Substitutions in a minibinder against phosphoribosyl-ATP pyrophosphatase

The target is phosphoribosyl-ATP pyrophosphatase from Pseudomonadota.

Target sequence: MSKNQLTLEELFALIQDKIARKEKNSYSYELAKEGVEKISRKIGEEALEVIIATFINDKKSSKKTRSDLIGEVCDLFYHSLVLLASQKIELSEIFLEFEKRNKKKK

Starting minibinder sequence: QSLYERVEKFLNTKEIKKLFSEEARQFVLDLVESWENGDFDKFFSLLSKMENSEEFKEAVALAFANASKDKKREFFGEELNQ

Predicted complex (target, then binder):
Amino acid sequence: MSKNQLTLEELFALIQDKIARKEKNSYSYELAKEGVEKISRKIGEEALEVIIATFINDKKSSKKTRSDLIGEVCDLFYHSLVLLASQKIELSEIFLEFEKRNKKKK
Amino acid sequence: QSLYERVEKFLNTKEIKKLFSEEARQFVLDLVESWENGDFDKFFSLLSKMENSEEFKEAVALAFANASKDKKREFFGEELNQ
Repeated sequence: MSKNQLTLEELFALIQDKIARKEKNSYSYELAKEGVEKISRKIGEEALEVIIATFINDKKSSKKTRSDLIGEVCDLFYHSLVLLASQKIELSEIFLEFEKRNKKKK
Repeated sequence: QSLYERVEKFLNTKEIKKLFSEEARQFVLDLVESWENGDFDKFFSLLSKMENSEEFKEAVALAFANASKDKKREFFGEELNQ
């Protein structure tokens, strides 16, 4: 595993593992166990927080507002990955869809 | 407990009432309410107003940081601490 950064693929695998093992005190497992309504509410809240952080950072950017925006986008990505794992969708299915759209096919 | 209720409870604490005017606290509630009601014209109008007020920006930032204290920034449960 690279010491320089964690990839989305690696993060997703960690989330899947915690859910599959029913890891005690795991936020990912507890959220997945609570079910689709709770996960979906978190995604809506993260979307709101990303929007707010964007408006704060856009007008007068600083190290803090930039870091806050990055954090909220990370939270949105994370919760989307928990949603995928909870629905037993593999991250490769997402990338296949991106490839399909990028080919501009019919 | 809805996001509005969590934010309202936080804004009514003694410490927060000392930090922010009633106008700033009401502004945060109006922002959440417009989002929850799907009144996006109002929501974005409020965001535009927020950009021009440091007190409003601070109140909004703090209220939402508090409302999301569930440690969602700690992706691995016990904070990756070993």

All structures and binding effects reported here are computed predictions, not measurements.

Trial 1. W35M/E51Q/D70E/K72R is made in the starting design, the first parent sequence. Binder W35 rests on target L48 and I51, binder E51 on target F55 and K59, and binder K72 on target Y27, D75 and H79, while binder D70 forms a salt bridge with target K42. The variant is predicted to be a far looser partner. It has no reliable bound arrangement, so the loss cannot be traced to any one contact. The parent sequence is kept.

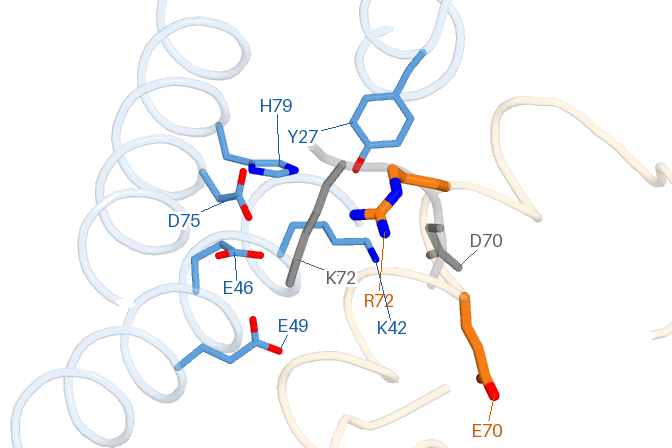
Binder K72R and D70E, laid onto the parent pose near target Y27, K42, E46, E49, D75 and H79, with old side chains gray, new ones orange and target residues blue. These views use one predicted model apiece and draw its polar contacts as dashes; a bond that most other predictions lack is treated as absent in the text.

Trial 2. L80F changes a leucine in the binder's C-terminal loop that has no stable contact with the target. The computed verdict is neutral for binding. Binder F80 reaches target L6, L11 and L14, and binder F75 meets target Y27, but binder K57 leaves target I56. The gains and the loss may offset each other, and the substitution is not carried forward.

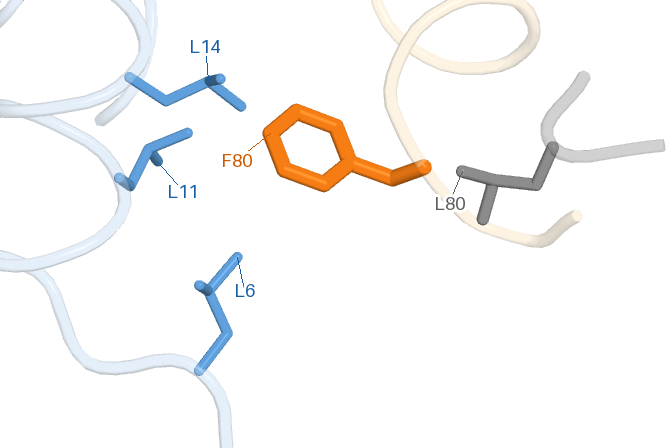
Binder L80F near target L6, L11 and L14, with the parent laid onto the new pose.

Trial 3. E51Q/K57Y/S68R/F76Y alters binder helices 4 and 5 and the terminal loop. Binder E51 lies against target F55 and K59, binder K57 against target I56 and binder F76 against target L11, while binder S68 only grazes target E49. Introducing these substitutions raises the predicted affinity. In a shifted pose, binder Q51 and Y57 hydrogen-bond to the backbone of target F55 and I56, respectively, and the tyrosine lies along target I56, K59 and K60. Binder R68 forms salt bridges with target D68 and E72, and binder Y76 meets target Y78. Backbone hydrogen bonds and a positive charge facing an acidic patch plausibly help, although no substitution can be credited alone. This variant becomes the parent sequence.

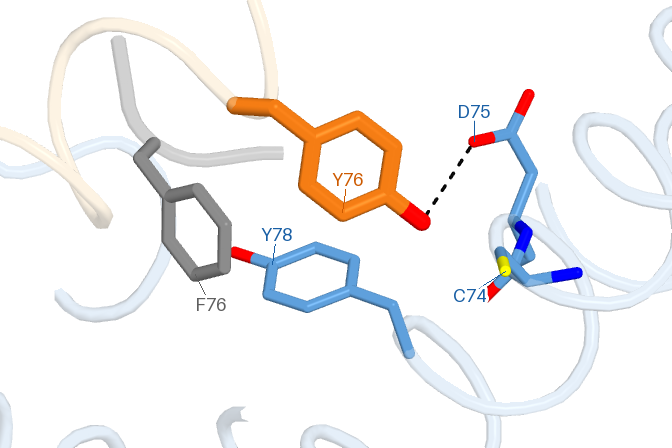
Binder F76Y near target C74, D75 and Y78, with the previous parent laid onto the new pose.

Trial 4. W35F replaces a binder tryptophan that covers target A47, L48 and I51 and hydrogen-bonds to the backbone of target G44. The target is expected to bind this variant about as tightly as the parent sequence. Phenylalanine keeps the nonpolar contacts without the hydrogen bond, suggesting that the bond adds little. Binder W35 is retained.

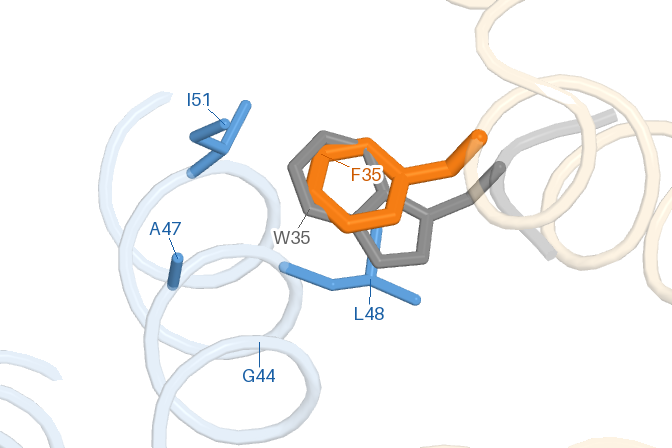
Binder W35F beside target G44, A47, L48 and I51.

Trial 5. E78Q removes the charge from a binder glutamate that lies against target S26 and Y27 and hydrogen-bonds to the latter's backbone. The change is modelled as destabilizing for binding. Glutamine only brushes target K18, S26 and Y27. A carboxylate generally accepts hydrogen bonds more strongly than an amide and may hold this loop better. The parent sequence stands.

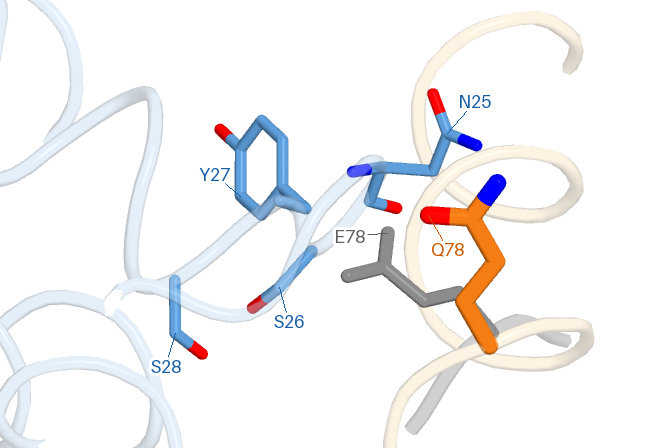
Binder E78Q beside target N25, S26, Y27 and S28.

Trial 6. Q51E/Y57L/R68S/E78D restores the starting residues at binder positions 51 and 68 and changes two others. Binder Q51, Y57 and E78 hydrogen-bond to the backbone of target F55, I56 and Y27, respectively, and binder R68 pairs with target D68 and E72. The set lowers the predicted affinity. Those backbone bonds disappear, binder E51 sits near the like charge of target D58, and binder S68 offers only a hydrogen bond to target E72. Any of these changes could contribute, and none is kept.

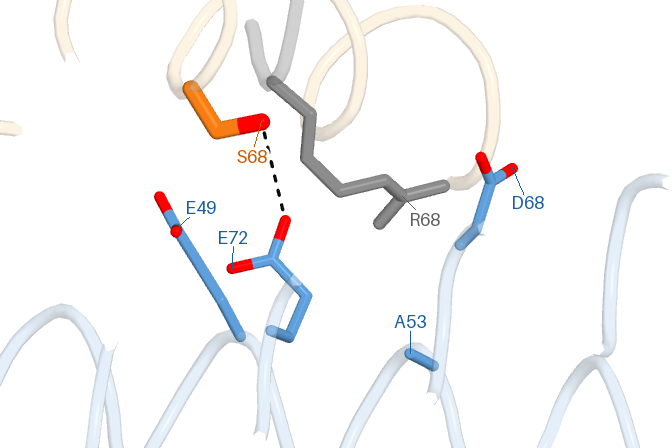
Binder R68S with target E49, A53, D68 and E72.

Trial 7. Q82D changes the binder's last residue, which makes no lasting contact with the target. The variant is predicted to be an essentially unchanged partner. Aspartate also stays free, which probably explains the indifference. Elsewhere, binder E74 gains hydrogen bonds to target S26 and the backbone of target S28 without evident benefit. The parent sequence is kept.

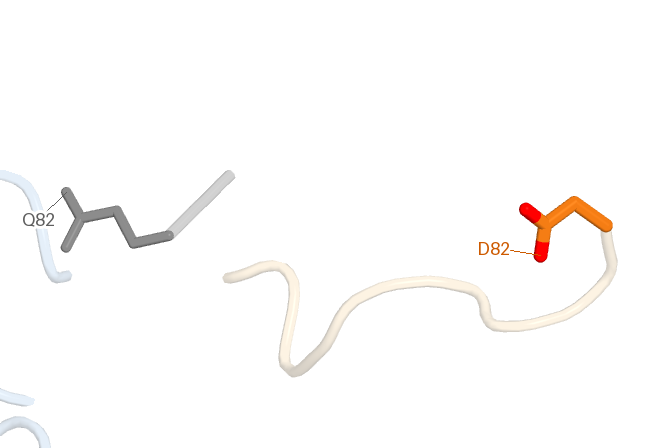
Binder Q82D, with the parent laid onto the new pose and no target residue near enough to draw.

Trial 8. L47F/R68K/E74R/L80F spans helix and loop positions. Binder L47 touches target F55, binder R68 pairs with target D68 and E72, binder E74 skims target Y27, and binder L80 has no regular partner. The computed verdict is strongly destabilizing for binding. Binder F47 spreads over target I51, I52 and F55, while binder R74 and F80 meet target Y27 and L11, respectively. However, binder K68 bridges only to target E72, and binder Y57 loses its backbone hydrogen bond. These polar losses may outweigh the added packing, though the causes are not separated. The set is discarded.

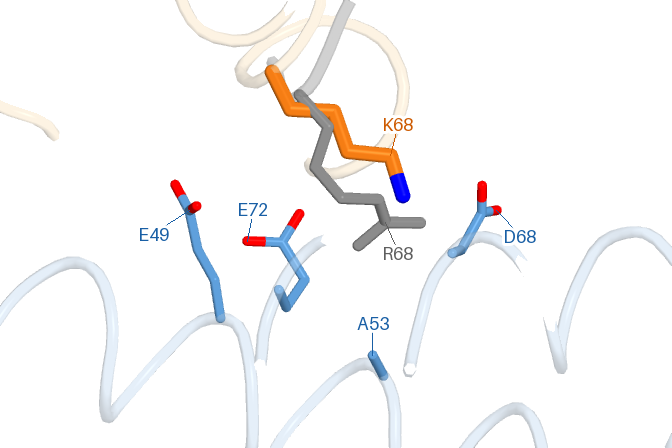
Binder R68K with target E49, A53, D68 and E72.

Trial 9. L3I changes a leucine in binder helix 1 that touches target E45 and L48. Introducing it raises the predicted affinity. Isoleucine keeps only the contact with target L48. Binder E74 gains hydrogen bonds to target S26 and S28, and binder W35 loses its bond to target G44. The branched side chain may fit this nonpolar spot better, but the contacts do not explain the gain well, since the same loop bonds brought no benefit in trial 7. This variant becomes the parent sequence.

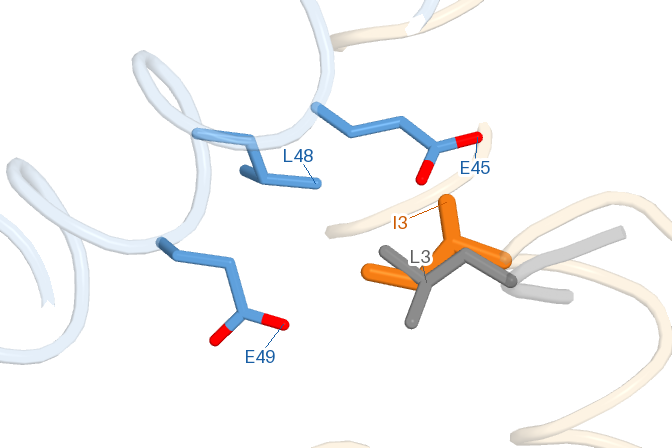
Binder L3I beside target E45, L48 and E49.

Trial 10. W35F/Y57F/A61L/E74D alters both nonpolar and polar contacts. Binder W35 covers target A47, L48 and I51, and binder Y57 and A61 both touch target I56. Binder E74 now forms a salt bridge with target K18 and hydrogen bonds with target S26, Y27 and S28. The target is expected to find this variant a looser partner. Binder L61 still touches target I56, but binder F35 misses target I51, binder F57 lacks the backbone hydrogen bond, and binder D74 disengages. Aspartate may be too short to reach the target loop, though its share of the loss is unknown. The parent sequence stands.

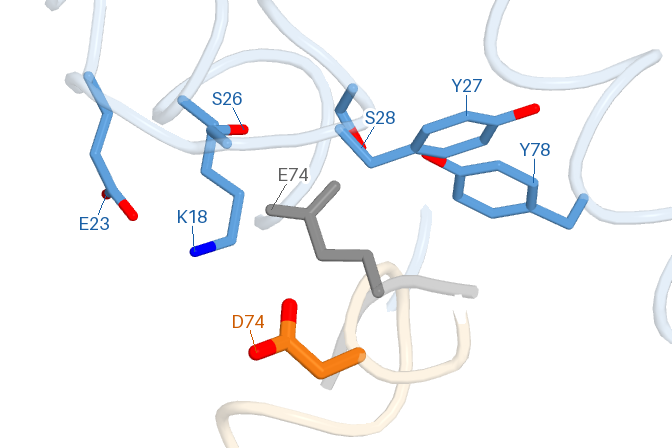
Binder E74D with target K18, E23, S26, Y27, S28 and Y78.

Trial 11. R73K exchanges a binder arginine that forms salt bridges with target E72 and D75. The change is modelled as destabilizing for binding. Lysine finds no stable partner, and binder E74 loses its salt bridge to target K18, although binder F75 and Y76 gain contacts. Charge alone appears insufficient: the reach and broad guanidinium group of arginine probably matter. Binder R73 is retained.

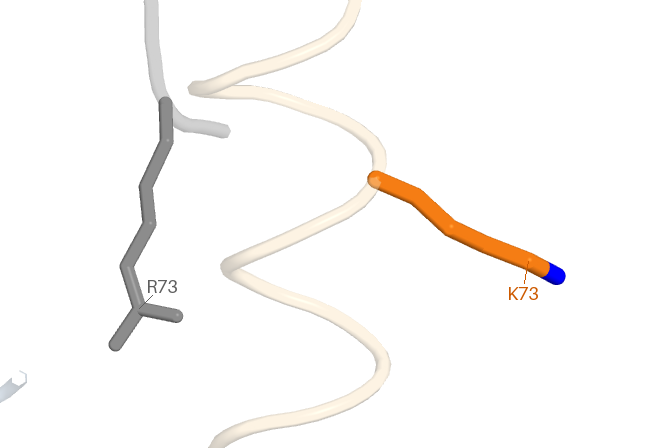
Binder R73K, with the parent laid onto the new pose and no target residue near enough to draw.

Trial 12. Y57E replaces the binder tyrosine that lies along target I56, K59 and K60 and hydrogen-bonds to the backbone of target I56. The substitution lowers the predicted affinity. Glutamate still touches target I56 and forms a salt bridge with target K59, but the backbone bond is gone and binder A61 leaves target I56. An ion pair seems a poor exchange for the ring and its hydroxyl. The parent sequence is kept.

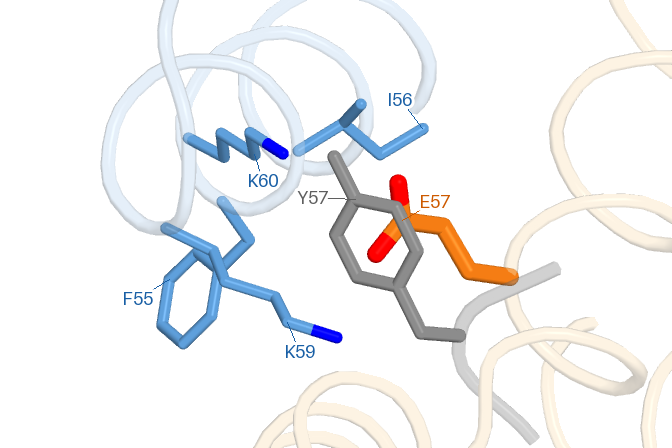
Binder Y57E beside target F55, I56, K59 and K60.

Trial 13. W35M, now made alone, replaces the binder ring that covers target A47, L48 and I51. The variant is predicted to be a looser partner. Methionine touches target L48 and I52 instead, and binder I3 and F64 both lose target L48. Since phenylalanine alone was tolerated in trial 4, a flat aromatic group probably supports this cluster better than a flexible chain does. Binder W35 stays.

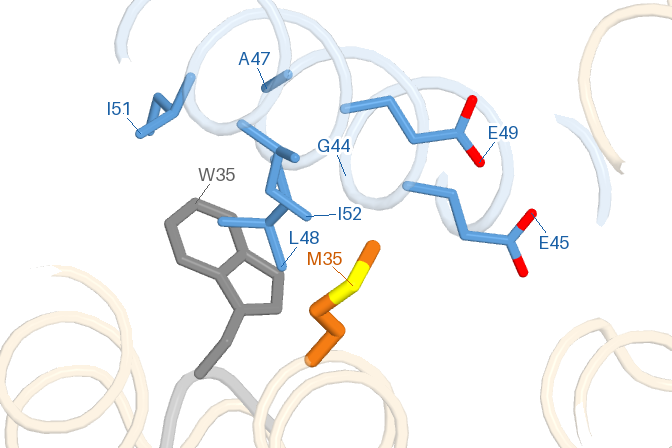
Binder W35M with target G44, E45, A47, L48, E49, I51 and I52.

Trial 14. L19K places a charge in binder helix 2, where the leucine has no persistent contact with the target. The computed verdict is neutral for binding. Lysine makes none either, consistent with a position outside the interface. The substitution is not carried forward.

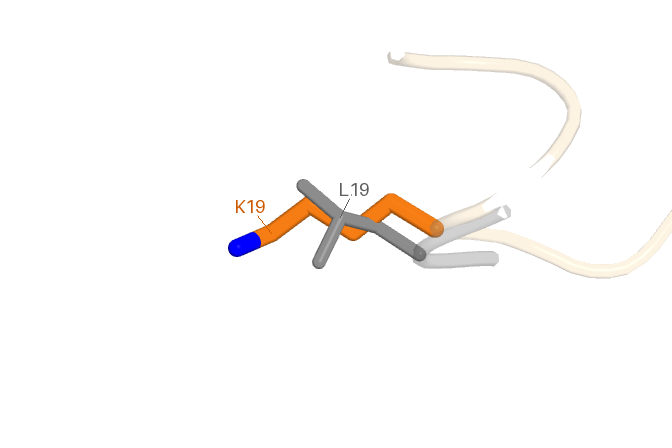
Binder L19K, with no target residue near enough to draw.

Trial 15. I3A/Y57P/K72E/R73N changes several parts of the interface. Binder I3 touches target L48, binder Y57 lies along target I56, K59 and K60, binder K72 rests on target Y27, and binder R73 pairs with target E72 and D75. The set greatly lowers the predicted affinity. The pose shifts, binder A3, E72 and N73 all disengage, and binder P57 touches only target K59. Proline may distort helix 5, and a more negative loop should suit the acidic patch poorly, but these effects cannot be separated. The parent sequence stands.

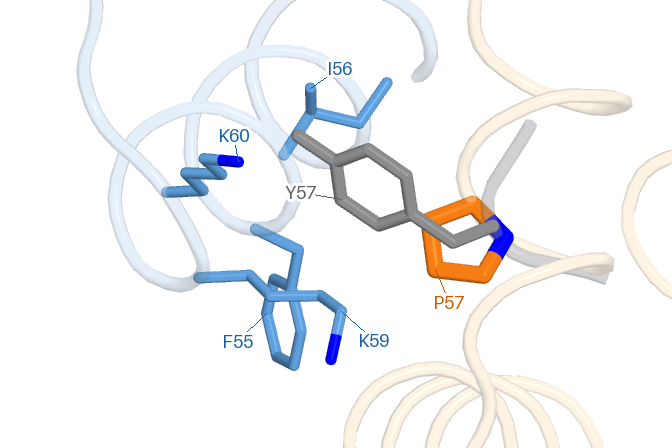
Binder Y57P beside target F55, I56, K59 and K60.

Trial 16. F64I removes a ring in binder helix 5 that spans target L48, E49 and I52. The target is expected to find this variant a far looser partner. Isoleucine reaches only target I52. The pose shifts, binder L31 and F43 lose that same residue, and binder Y57 loses its backbone hydrogen bond. The phenylalanine probably seats the surrounding helices as well as making its own contacts, and it is retained.

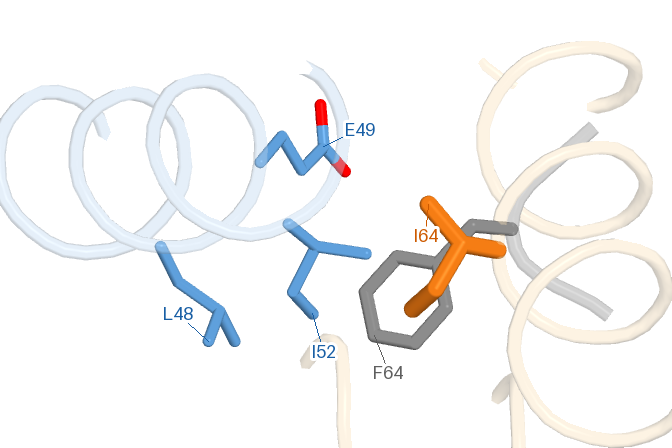
Binder F64I beside target L48, E49 and I52.

Trial 17. L47K/K71R/K72A/R73K alters binder helix 4 and the basic stretch of the terminal loop. Binder L47 and K72 rest on target F55 and Y27, respectively. Binder K71 pairs with target E46, E72 and D75, sharing the last two with binder R73. The set is modelled as strongly destabilizing for binding. In a shifted pose, binder R71 adds a salt bridge to target E49 and binder K47 stays on target F55, while binder A72 and K73 disengage. R73K was unfavorable alone, and a charge against a nonpolar ring may add to the cost. The set is discarded.

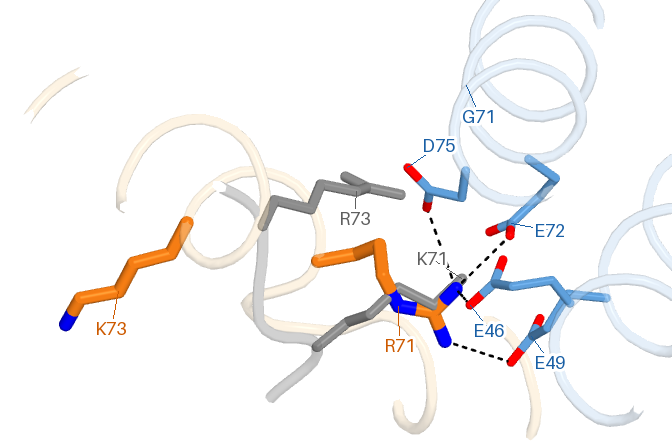
Binder K71R and R73K with target E46, E49, G71, E72 and D75.

Trial 18. L31F enlarges a leucine in binder helix 3 that touches target I52. Introducing it greatly lowers the predicted affinity. Phenylalanine keeps that contact, but binder F43 loses target I52, binder F44 loses target F55, and binder Q51 loses its hydrogen bond to the backbone of target F55. The larger ring probably crowds its neighbors out of position. The parent sequence is kept.

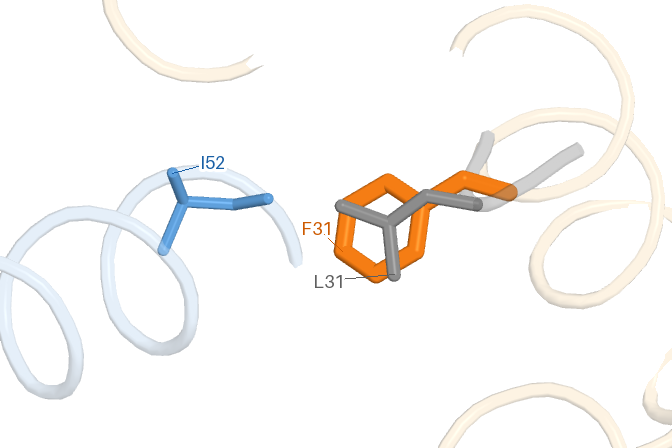
Binder L31F beside target I52.

The best design overall is that of trial 9, which carries L3I/E51Q/K57Y/S68R/F76Y. It is predicted to bind far better than the starting design, and its interface is modelled with confidence.

Final sequence: QSIYERVEKFLNTKEIKKLFSEEARQFVLDLVESWENGDFDKFFSLLSKMQNSEEFYEAVALAFANARKDKKREFYGEELNQ

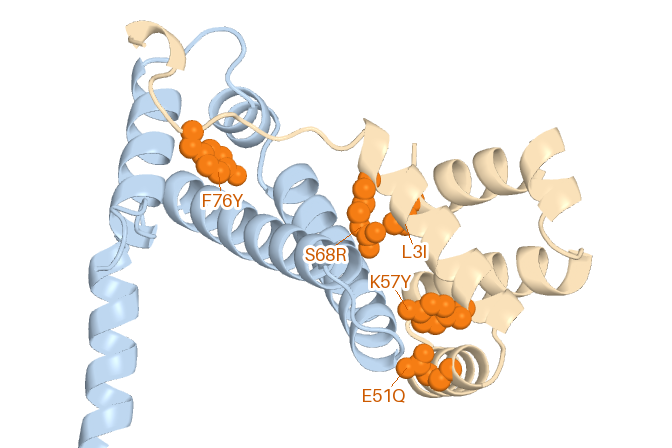
The whole final complex, with the target pale blue, the binder pale orange and side chains that differ from the start as orange spheres.

The predictions favor a closely fitted nonpolar surface over target A47, L48, I51, I52 and F55, supplied by binder I3, L31, W35, F43, F44, L47, M50 and F64. Among the binder residues compared, isoleucine suits position 3, leucine position 31, an aromatic ring position 35 and phenylalanine position 64. At the end of that target helix, binder Q51 and Y57 hydrogen-bond to the backbone, and the tyrosine also covers target I56, K59 and K60.

The acidic patch of target E46, E49, D68, E72 and D75 is met by binder R68, K71 and R73, with arginine preferred to lysine at binder position 73. Near target S26 to S28, the predictions favor glutamate: binder E74 holds this stretch in the final model, as binder E78 did in an earlier one. Binder R6 pairs with target E45, and binder Y76 rests on target L6, L11 and Y78. Support for binder Q51, R68, K71, E74 and Y76 comes only from contacts and combined substitutions.

The predictions disfavor extra bulk at binder position 31, loss of the ring at binder positions 35, 57 or 64, and even the conservative binder exchanges R73K and E78Q. The substitutions tried at binder positions 19, 80 and 82 make little difference. New contacts tend not to pay when they cost the central packing, the backbone hydrogen bonds to target F55 and I56, or the arginine salt bridges.